Student: The target is 6-pyruvoyltetrahydropterin synthase from Emiliania huxleyi.

Target sequence: MEPTSSAEDAGVYSVSVRGRAQIAHSFKGELFGAAQALHGCTYVVDAVCRGVQLQAGANYLVDICAAESALKAALARYDRRNLDDLAEFAGDNTTCERVARAVWERVAAALPRPPALASLQIVVRESDVARVEYERSLGASD

Starting minibinder sequence: GEEELERRLAEAVRQLKALGVEVEVDLPENIIEGPGIENPAGQLEETPEDIVNKVEVFAESVVKKKEREERARRAGLRR

A model of the two together, with the target as the first chain:
């Protein structure tokens, strides 16, 4: 029996789940213009799990239902909130970058961590023309 | 259902109007216009519920902010 070569398995699997949150916030600083006033917006957020191997037995990278639940739980912390009122963000403008990192941390804490799962990316969209991505390894740092 | 979403939306718009914030929404057309609402036209594929949620969180935040400001004024506490 010949093992599968690494060259034949050089692809990367990505499992993506999507959630949404509606929030209000305001930014401090003249450079933010109209965003300095309190305003509401919708975030569309993807959590993208990546790895190069499938789990033995189950033959998937990560349980999609678990990934979806982790993202949903993370977004529930912010959904229907004025982010200016959350101590987690005290002193920070809640830009898409800052929100992406916050969601990353919460999703990473909630995801199952099979060895096959190598990294997590959070993608935050406020519009169709731009997105913000935050990605980190999930490996031995835990 | 859709009738419940329209009732929620009407209440949120009424609250904003009472505070001097005019927001116009055409829920069947997914159109929102007004100060303090990110314009969804062509930006995201929002559902009617997404739109209602967004208007509601904004309205709630405006109300809470104005209440906080009034309490601070009456108590002489200015941040």
């Amino acid at each position: 029996m010949e093992p599968t070569s690494s060259a034949e398995d050089a692809g990367v699997y990505s499992v993506s789940v999507r959630g949404r949150a509606q929030i209000a916030h305001s930014f401090k600083g003249e450079l933010f213009g109209a965003a300095q006033a309190l305003h509401g917006c919708t975030y569309v957020v993807d959590a993208v799990c990546r790895g190069v191997q499938l789990q033995a037995g189950a033959n998937y990278l990560v349980d999609i239902c678990a990934a979806e639940s982790a993202l949903k739980a993370a977004l529930a912390r912010y959904d229907r909130r004025n982010l200016d009122d959350l101590a987690e963000f005290a002193g920070d403008n809640t830009t898409c970058e800052r929100v992406a990192r916050a969601v990353w941390e919460r999703v990473a804490a909630a995801l199952p961590r099979p060895p096959a799962l190598a990294s997590l990316q959070i993608v935050v969209r406020e519009s169709d023309v731009a997105r913000v991505e935050y990605e980190r390894s999930l490996g031995a740092s835990d | 259902g859709e009738e419940e979403l329209e009732r929620r939306l009407a209440e949120a718009v009424r609250q904003l109007k009472a505070l001097g914030v005019e927001v116009e929404v055409d829920l069947p057309e997914n159109i929102i216009e007004g100060p303090g609402i990110e314009n969804p036209a062509g930006q995201l594929e929002e559902t009617p519920e997404d739109i209602v949620n967004k208007v509601e969180v904004f309205a709630e935040s405006v109300v809470k902010k104005k209440e906080r400001e009034e309490r601070a004024r009456r108590a002489g506490l200015r941040r």

All structures and binding effects here are a prediction model's presumably reasonable guesses, not measurements.

Does the variant with glutamine in place of the binder's Gly42 and leucine in place of Asp50 gain or lose predicted affinity?

Tutor: It loses predicted affinity, so the starting design remains the incumbent, our best so far. Asp50, in the binder's second helix, forms a salt bridge with target Arg20 and a hydrogen bond with target Gln22. Leucine still touches Gln22 but cannot pair with a charge. That may outweigh the new backbone hydrogen bond from loop residue Gln42 to target Asp128, though the two effects cannot be separated.

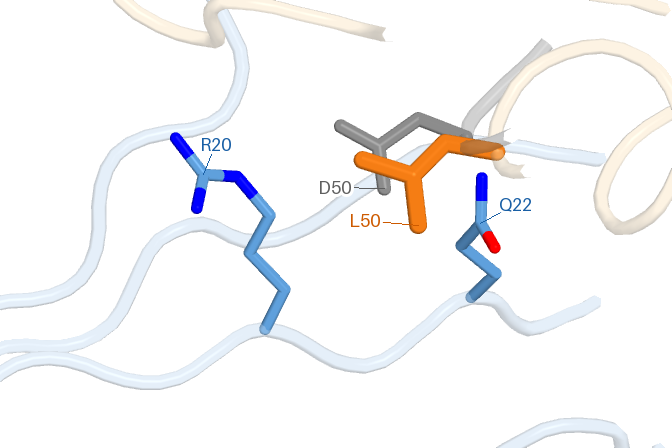
Leucine in place of Asp50 near target Arg20 and Gln22, with the old side chain gray, the new one orange and target residues blue. Here and below, any dashes link polar atoms that lie close in one sampled model; the text counts only contacts that most of the models share.

Student: Is aspartate in place of Arg8 expected to hold the target more firmly?

Tutor: No, it is expected to hold far less firmly. Arg8, in the first helix, lies near the target's like-charged Arg80, so reversing its charge looks attractive. Yet aspartate finds no stable partner, binder Asn53 stops resting against Arg80, and binder Gln43 loses its backbone hydrogen bond with target Asp128. The local contacts don't explain so large a drop.

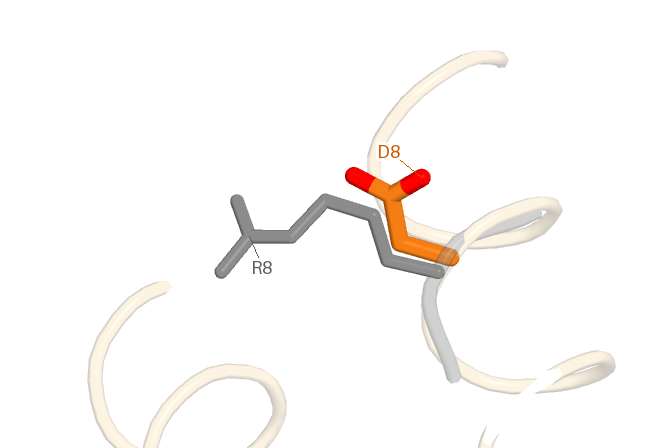
Aspartate in place of Arg8, with the old binder overlaid on the new pose and no target residue close enough to draw.

Student: What is predicted for binding with asparagine in place of Lys54 and histidine in place of Arg68?

Tutor: Decline, and a steep one. In the incumbent's second helix, Lys54 lies against target Gln22, Gly40 and Cys41, while Arg68 forms a salt bridge with target Asp85. Both replacements are shorter and largely uncharged. The variant cannot be placed reliably on the target, and either substitution could be responsible.

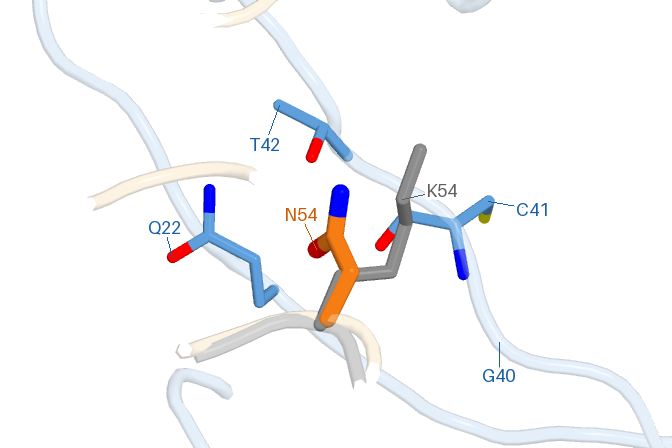
Asparagine in place of Lys54, overlaid on the earlier pose beside target Gln22, Gly40, Cys41 and Thr42.

Student: Would the binder bind better or worse with aspartate in place of Lys64?

Tutor: Far worse, according to the prediction. Lys64, also in the second helix, makes another salt bridge to target Asp85. Aspartate would set one negative charge near another, which may be why no convincing complex emerges.

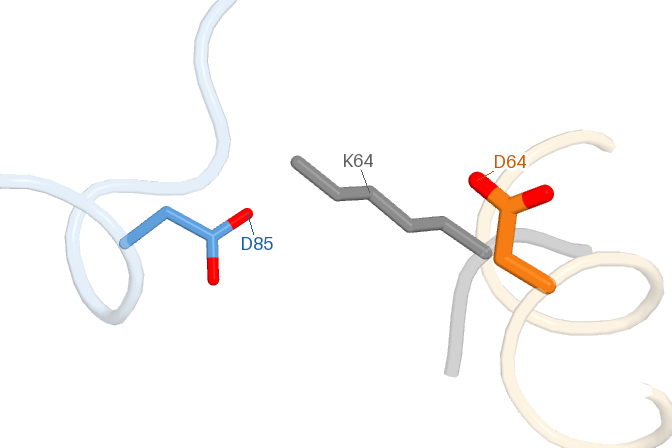
Aspartate in place of Lys64, overlaid on the earlier pose beside target Asp85.

Student: Is binding enhanced by serine in place of Asp50?

Tutor: No, predicted binding is diminished. Serine touches target Gln22 but loses the hydrogen bond to it and the salt bridge to target Arg20. Elsewhere, binder Ser61 gains a hydrogen bond to target Asn82, while binder Glu60 loses its salt bridge to target Arg80. As with leucine, the missing charge at position 50 is a plausible cause.

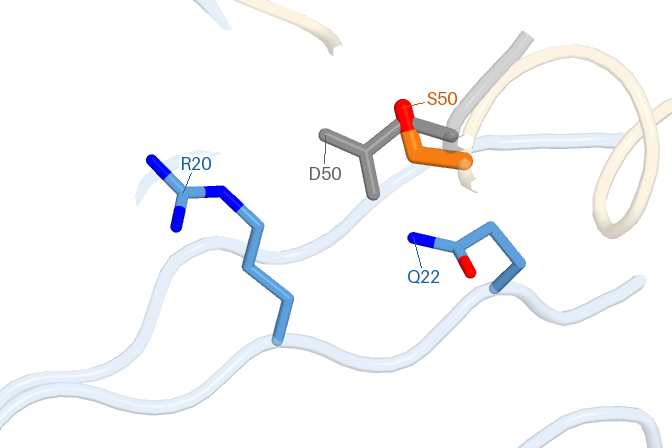
Serine in place of Asp50, with target Arg20 and Gln22.

Student: Does affinity rise or fall with aspartate in place of Glu56 and isoleucine in place of Glu60?

Tutor: Computed affinity falls sharply. Both glutamates reach from the second helix to form salt bridges with target Arg80. Aspartate keeps the charge with less reach, and isoleucine removes it. The variant's placement is too uncertain to show which matters.

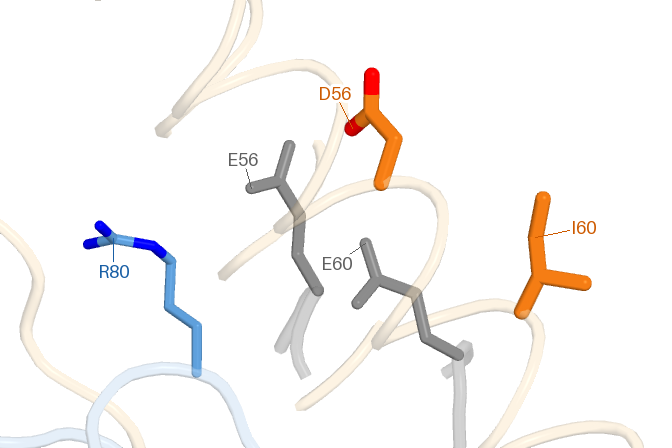
Aspartate in place of Glu56 and isoleucine in place of Glu60, with target Arg80.

Student: I'm curious whether methionine in place of Arg68 leaves the target more firmly bound.

Tutor: No, much less firmly in the model. Methionine is long and flexible like arginine, but offers no charge to target Asp85. With no dependable binding arrangement predicted, length alone seems insufficient here.

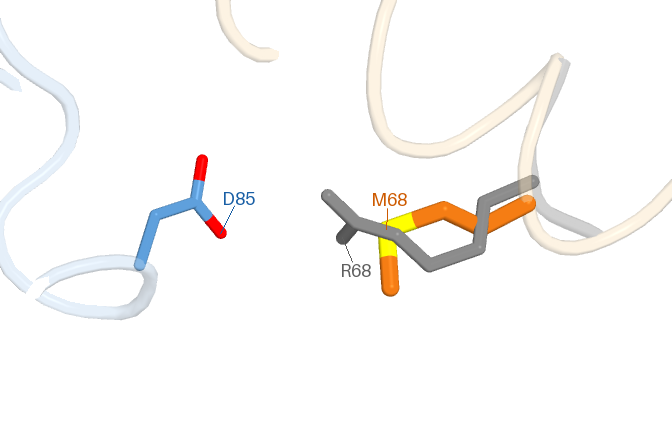
Methionine in place of Arg68, overlaid on the earlier pose beside target Asp85.

Student: What verdict describes the predicted effect of asparagine in place of Asp50?

Tutor: Decline, by a wide margin. Asparagine has nearly aspartate's shape and can hydrogen-bond, but cannot form the salt bridge with target Arg20, again suggesting that charge matters. The complex is too uncertain to explain why this fares worse than serine.

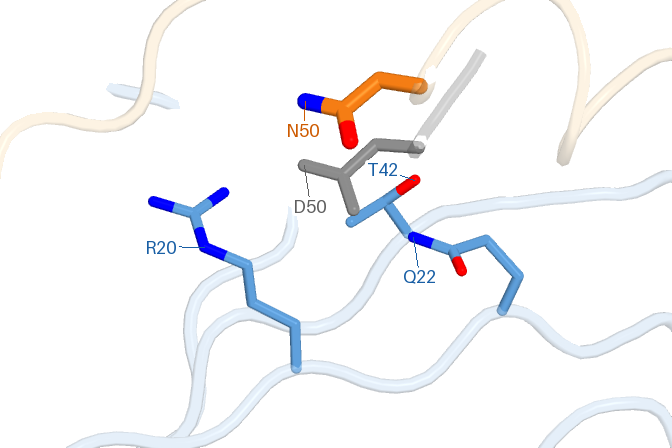
Asparagine in place of Asp50, overlaid on the earlier pose beside target Arg20, Gln22 and Thr42.

Student: Would binding be better or worse with asparagine in place of Glu56?

Tutor: Neither; it is predicted to be similar, so the incumbent stays. Asparagine makes no lasting target contact, and target Arg80 loses its salt bridges to binder positions 56 and 60 and its hydrogen bond with binder Asn53. Meanwhile, binder Glu38 settles against target Gly40, and binder Ser61 hydrogen-bonds to target Asn82. Either these gains compensate or those salt bridges contribute little.

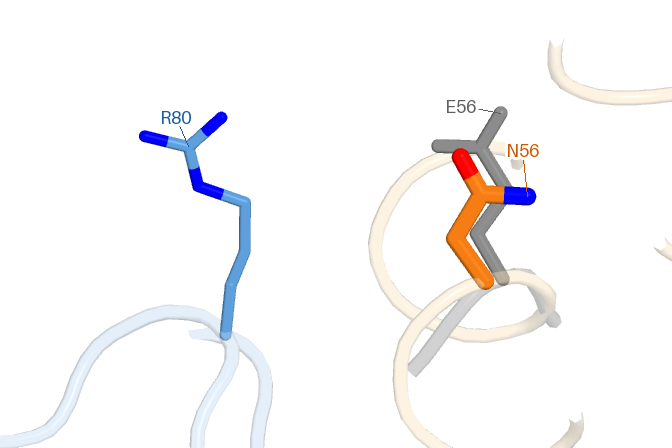
Asparagine in place of Glu56, with target Arg80.

Student: Does tyrosine in place of Arg68 enhance binding?

Tutor: No, modelled binding is greatly diminished. Tyrosine can donate a hydrogen bond but cannot replace the salt bridge to target Asp85, and the binder finds no clear seat. Together with methionine, this suggests that position 68 needs its positive charge.

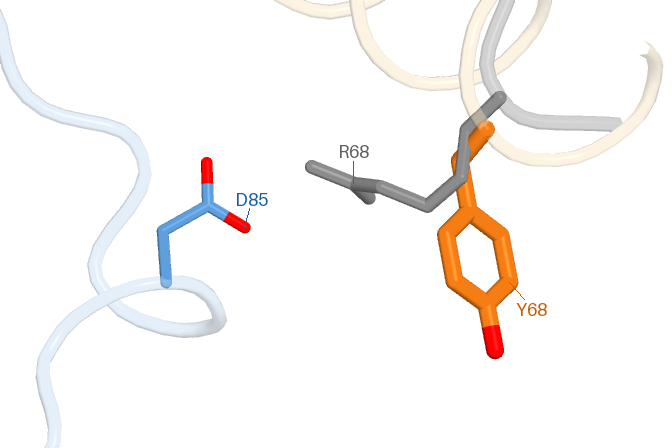
Tyrosine in place of Arg68, overlaid on the earlier pose beside target Asp85.

Student: Does the variant with valine in place of Lys54 gain or lose affinity?

Tutor: It gains predicted affinity and becomes the incumbent. Valine touches the same target residues as lysine: Gln22, Gly40 and Cys41. Lysine has no salt bridge there, so a compact nonpolar group probably fills the site without the cost of burying a charge. In the binder's loop, Leu44 gains a backbone hydrogen bond to target Arg20, and Gln43 trades its backbone hydrogen bond with target Asp128 for packing.

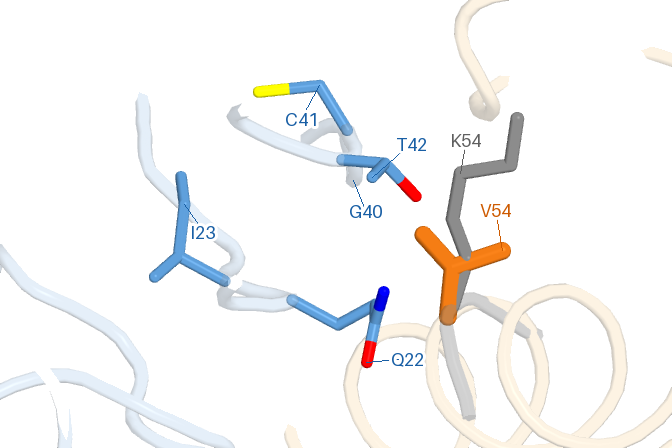
Valine in place of Lys54, with target Gln22, Ile23, Gly40, Cys41 and Thr42.

Student: Is the target held more firmly with asparagine in place of that Val54?

Tutor: No, far less firmly, the prediction says. No trustworthy arrangement replaces valine's fit against target Gln22, Gly40 and Cys41. Asparagine's polar amide may shed water without finding partners, whereas even lysine offers a hydrocarbon stretch for packing. This could also account for the earlier decline when it accompanies histidine at position 68.

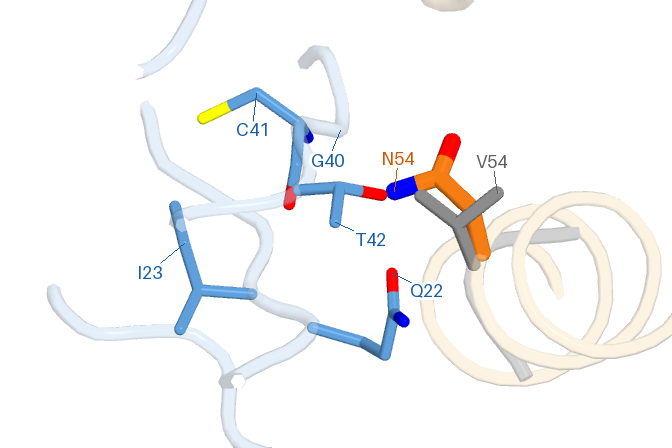
Asparagine in place of Val54, with target Gln22, Ile23, Gly40, Cys41 and Thr42.

Student: What binding change is expected from asparagine in place of Glu45 and tyrosine in place of Phe58?

Tutor: None, essentially, so neither is kept. Loop residue Glu45 only grazes target Arg20, while asparagine hydrogen-bonds to target Thr42. In the second helix, tyrosine lies against target Leu38 and His39 just as phenylalanine does. Binder Glu46 gains a salt bridge to Arg20, but binder Gln43 slips off target Asp128. Extra polar contacts need not bring a net benefit.

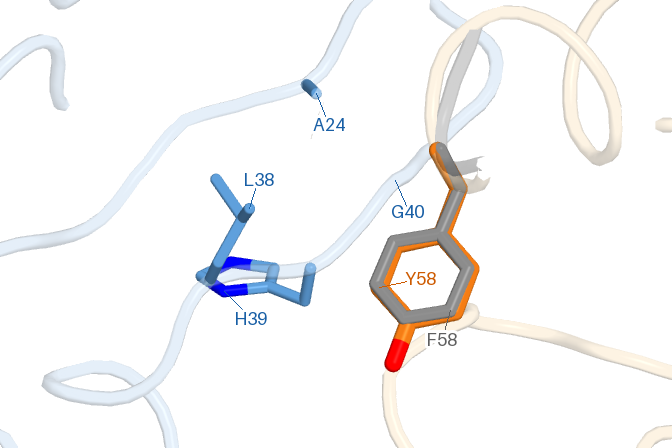
Tyrosine in place of Phe58, with target Ala24, Leu38, His39 and Gly40.

Student: Would it bind better or worse with aspartate in place of Val57 and valine in place of Phe58?

Tutor: Much worse, by prediction. Val57, in the second helix, nestles among target Gln22, Ile23, Arg80 and Arg81. Aspartate there may bury a charge despite the nearby arginines, while valine at 58 removes the ring lying against target Leu38 and His39. Either could explain why the variant has no well-defined position on the target.

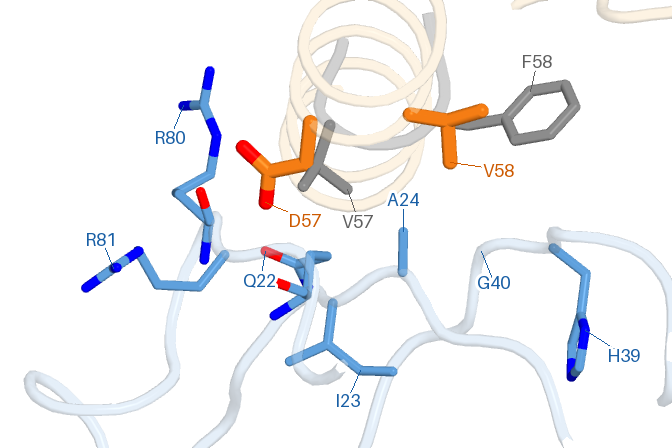
Aspartate in place of Val57 and valine in place of Phe58, overlaid on the earlier pose near target Gln22, Ile23, His39, Arg80 and Arg81.

Student: Is binding enhanced by glutamate in place of Gln43?

Tutor: No, predicted binding is essentially unaltered, and Gln43 stays. Both side chains rest against target Asp128. One might expect two acids to repel, but this loop position seems tolerant, perhaps because water screens the charges.

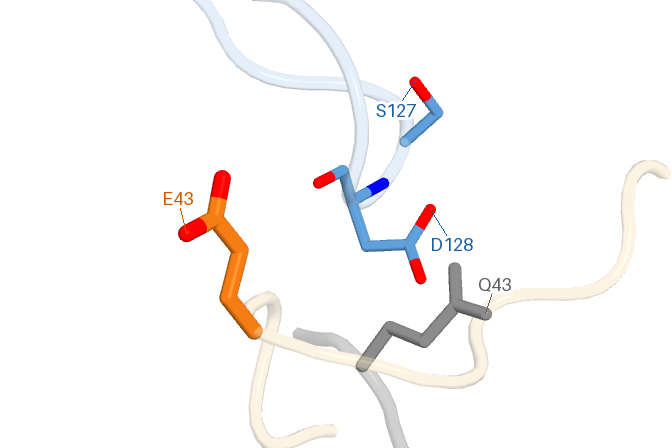
Glutamate in place of Gln43, with target Ser127 and Asp128.

Student: Is affinity gained or lost with glutamine in place of Glu56 and tyrosine in place of Val57?

Tutor: A great deal of predicted affinity is lost. Glutamine gives up the salt bridge to target Arg80, and tyrosine may be too bulky for valine's niche by target Gln22 and Ile23. Since neutral asparagine is tolerated at 56, crowding is the likelier cause, but tyrosine is not tested alone and the bound geometry is uncertain.

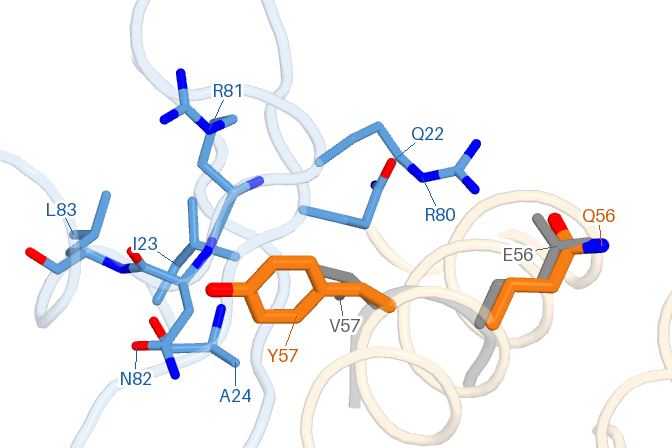
Glutamine in place of Glu56 and tyrosine in place of Val57, overlaid on the earlier pose near target Gln22, Ile23, Arg80, Arg81 and Asn82.

Student: Do aspartate in place of Glu45 and isoleucine in place of Glu60 leave the target more firmly bound?

Tutor: Yes, more firmly in the prediction, and both join the incumbent. Position 45 only brushes target Arg20 with either acid. With Val54 present, Glu60 scarcely reaches target Arg80, and isoleucine has no consistent target contact. The contacts therefore don't explain the gain, and neither substitution can take sole credit. Isoleucine's acceptance here hints that aspartate at 56 drives the earlier pair's decline, though the backgrounds differ.

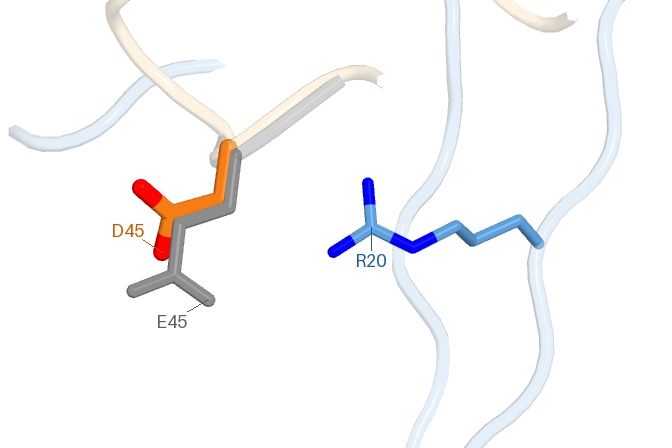
Aspartate in place of Glu45, with target Arg20.

Student: Which design is best overall?

Tutor: The one with aspartate in place of Glu45, valine in place of Lys54 and isoleucine in place of Glu60. It is predicted to bind far better than the starting design, with a confidently modelled interface.

Final sequence: GEEELERRLAEAVRQLKALGVEVEVDLPENIIEGPGIENPAGQLDETPEDIVNVVEVFAISVVKKKEREERARRAGLRR

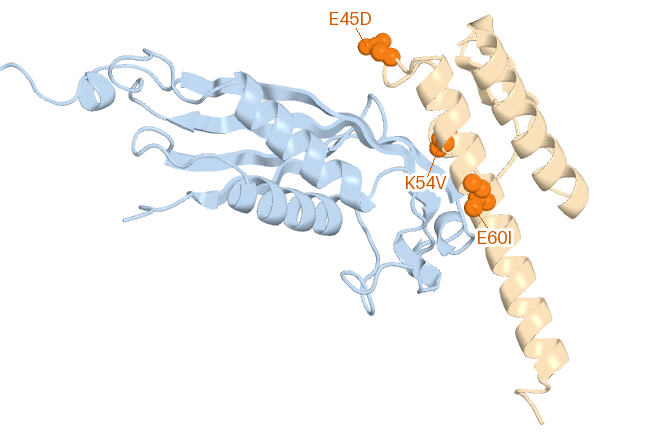
The final complex, with the target pale blue, the binder pale orange and the side chains that differ from the start as orange spheres.

Student: What does this target want from a binder?

Tutor: The predictions favor a helix with compact nonpolar side chains at 54 and 57, beside target Gln22, and an aromatic ring at 58 against target His39. They favor complementary charges on either side: Asp50 for target Arg20, and Arg68 for target Asp85. The binder's loop adds backbone hydrogen bonds from Gly36 and Glu38 to target Gly40, and sets Leu44 against target Thr42, Val44, Glu126 and Ser127, though no variant tests these positions.

Binder positions 43, 45 and 60 appear more forgiving, and the salt bridges to target Arg80 seem dispensable. The predictions argue against neutralizing 50 or 68, putting asparagine at 54 and, less certainly, adding charge or bulk at 57. They also disfavor aspartate at 8 or 64, even though neither position forms a salt bridge with the target in the final design.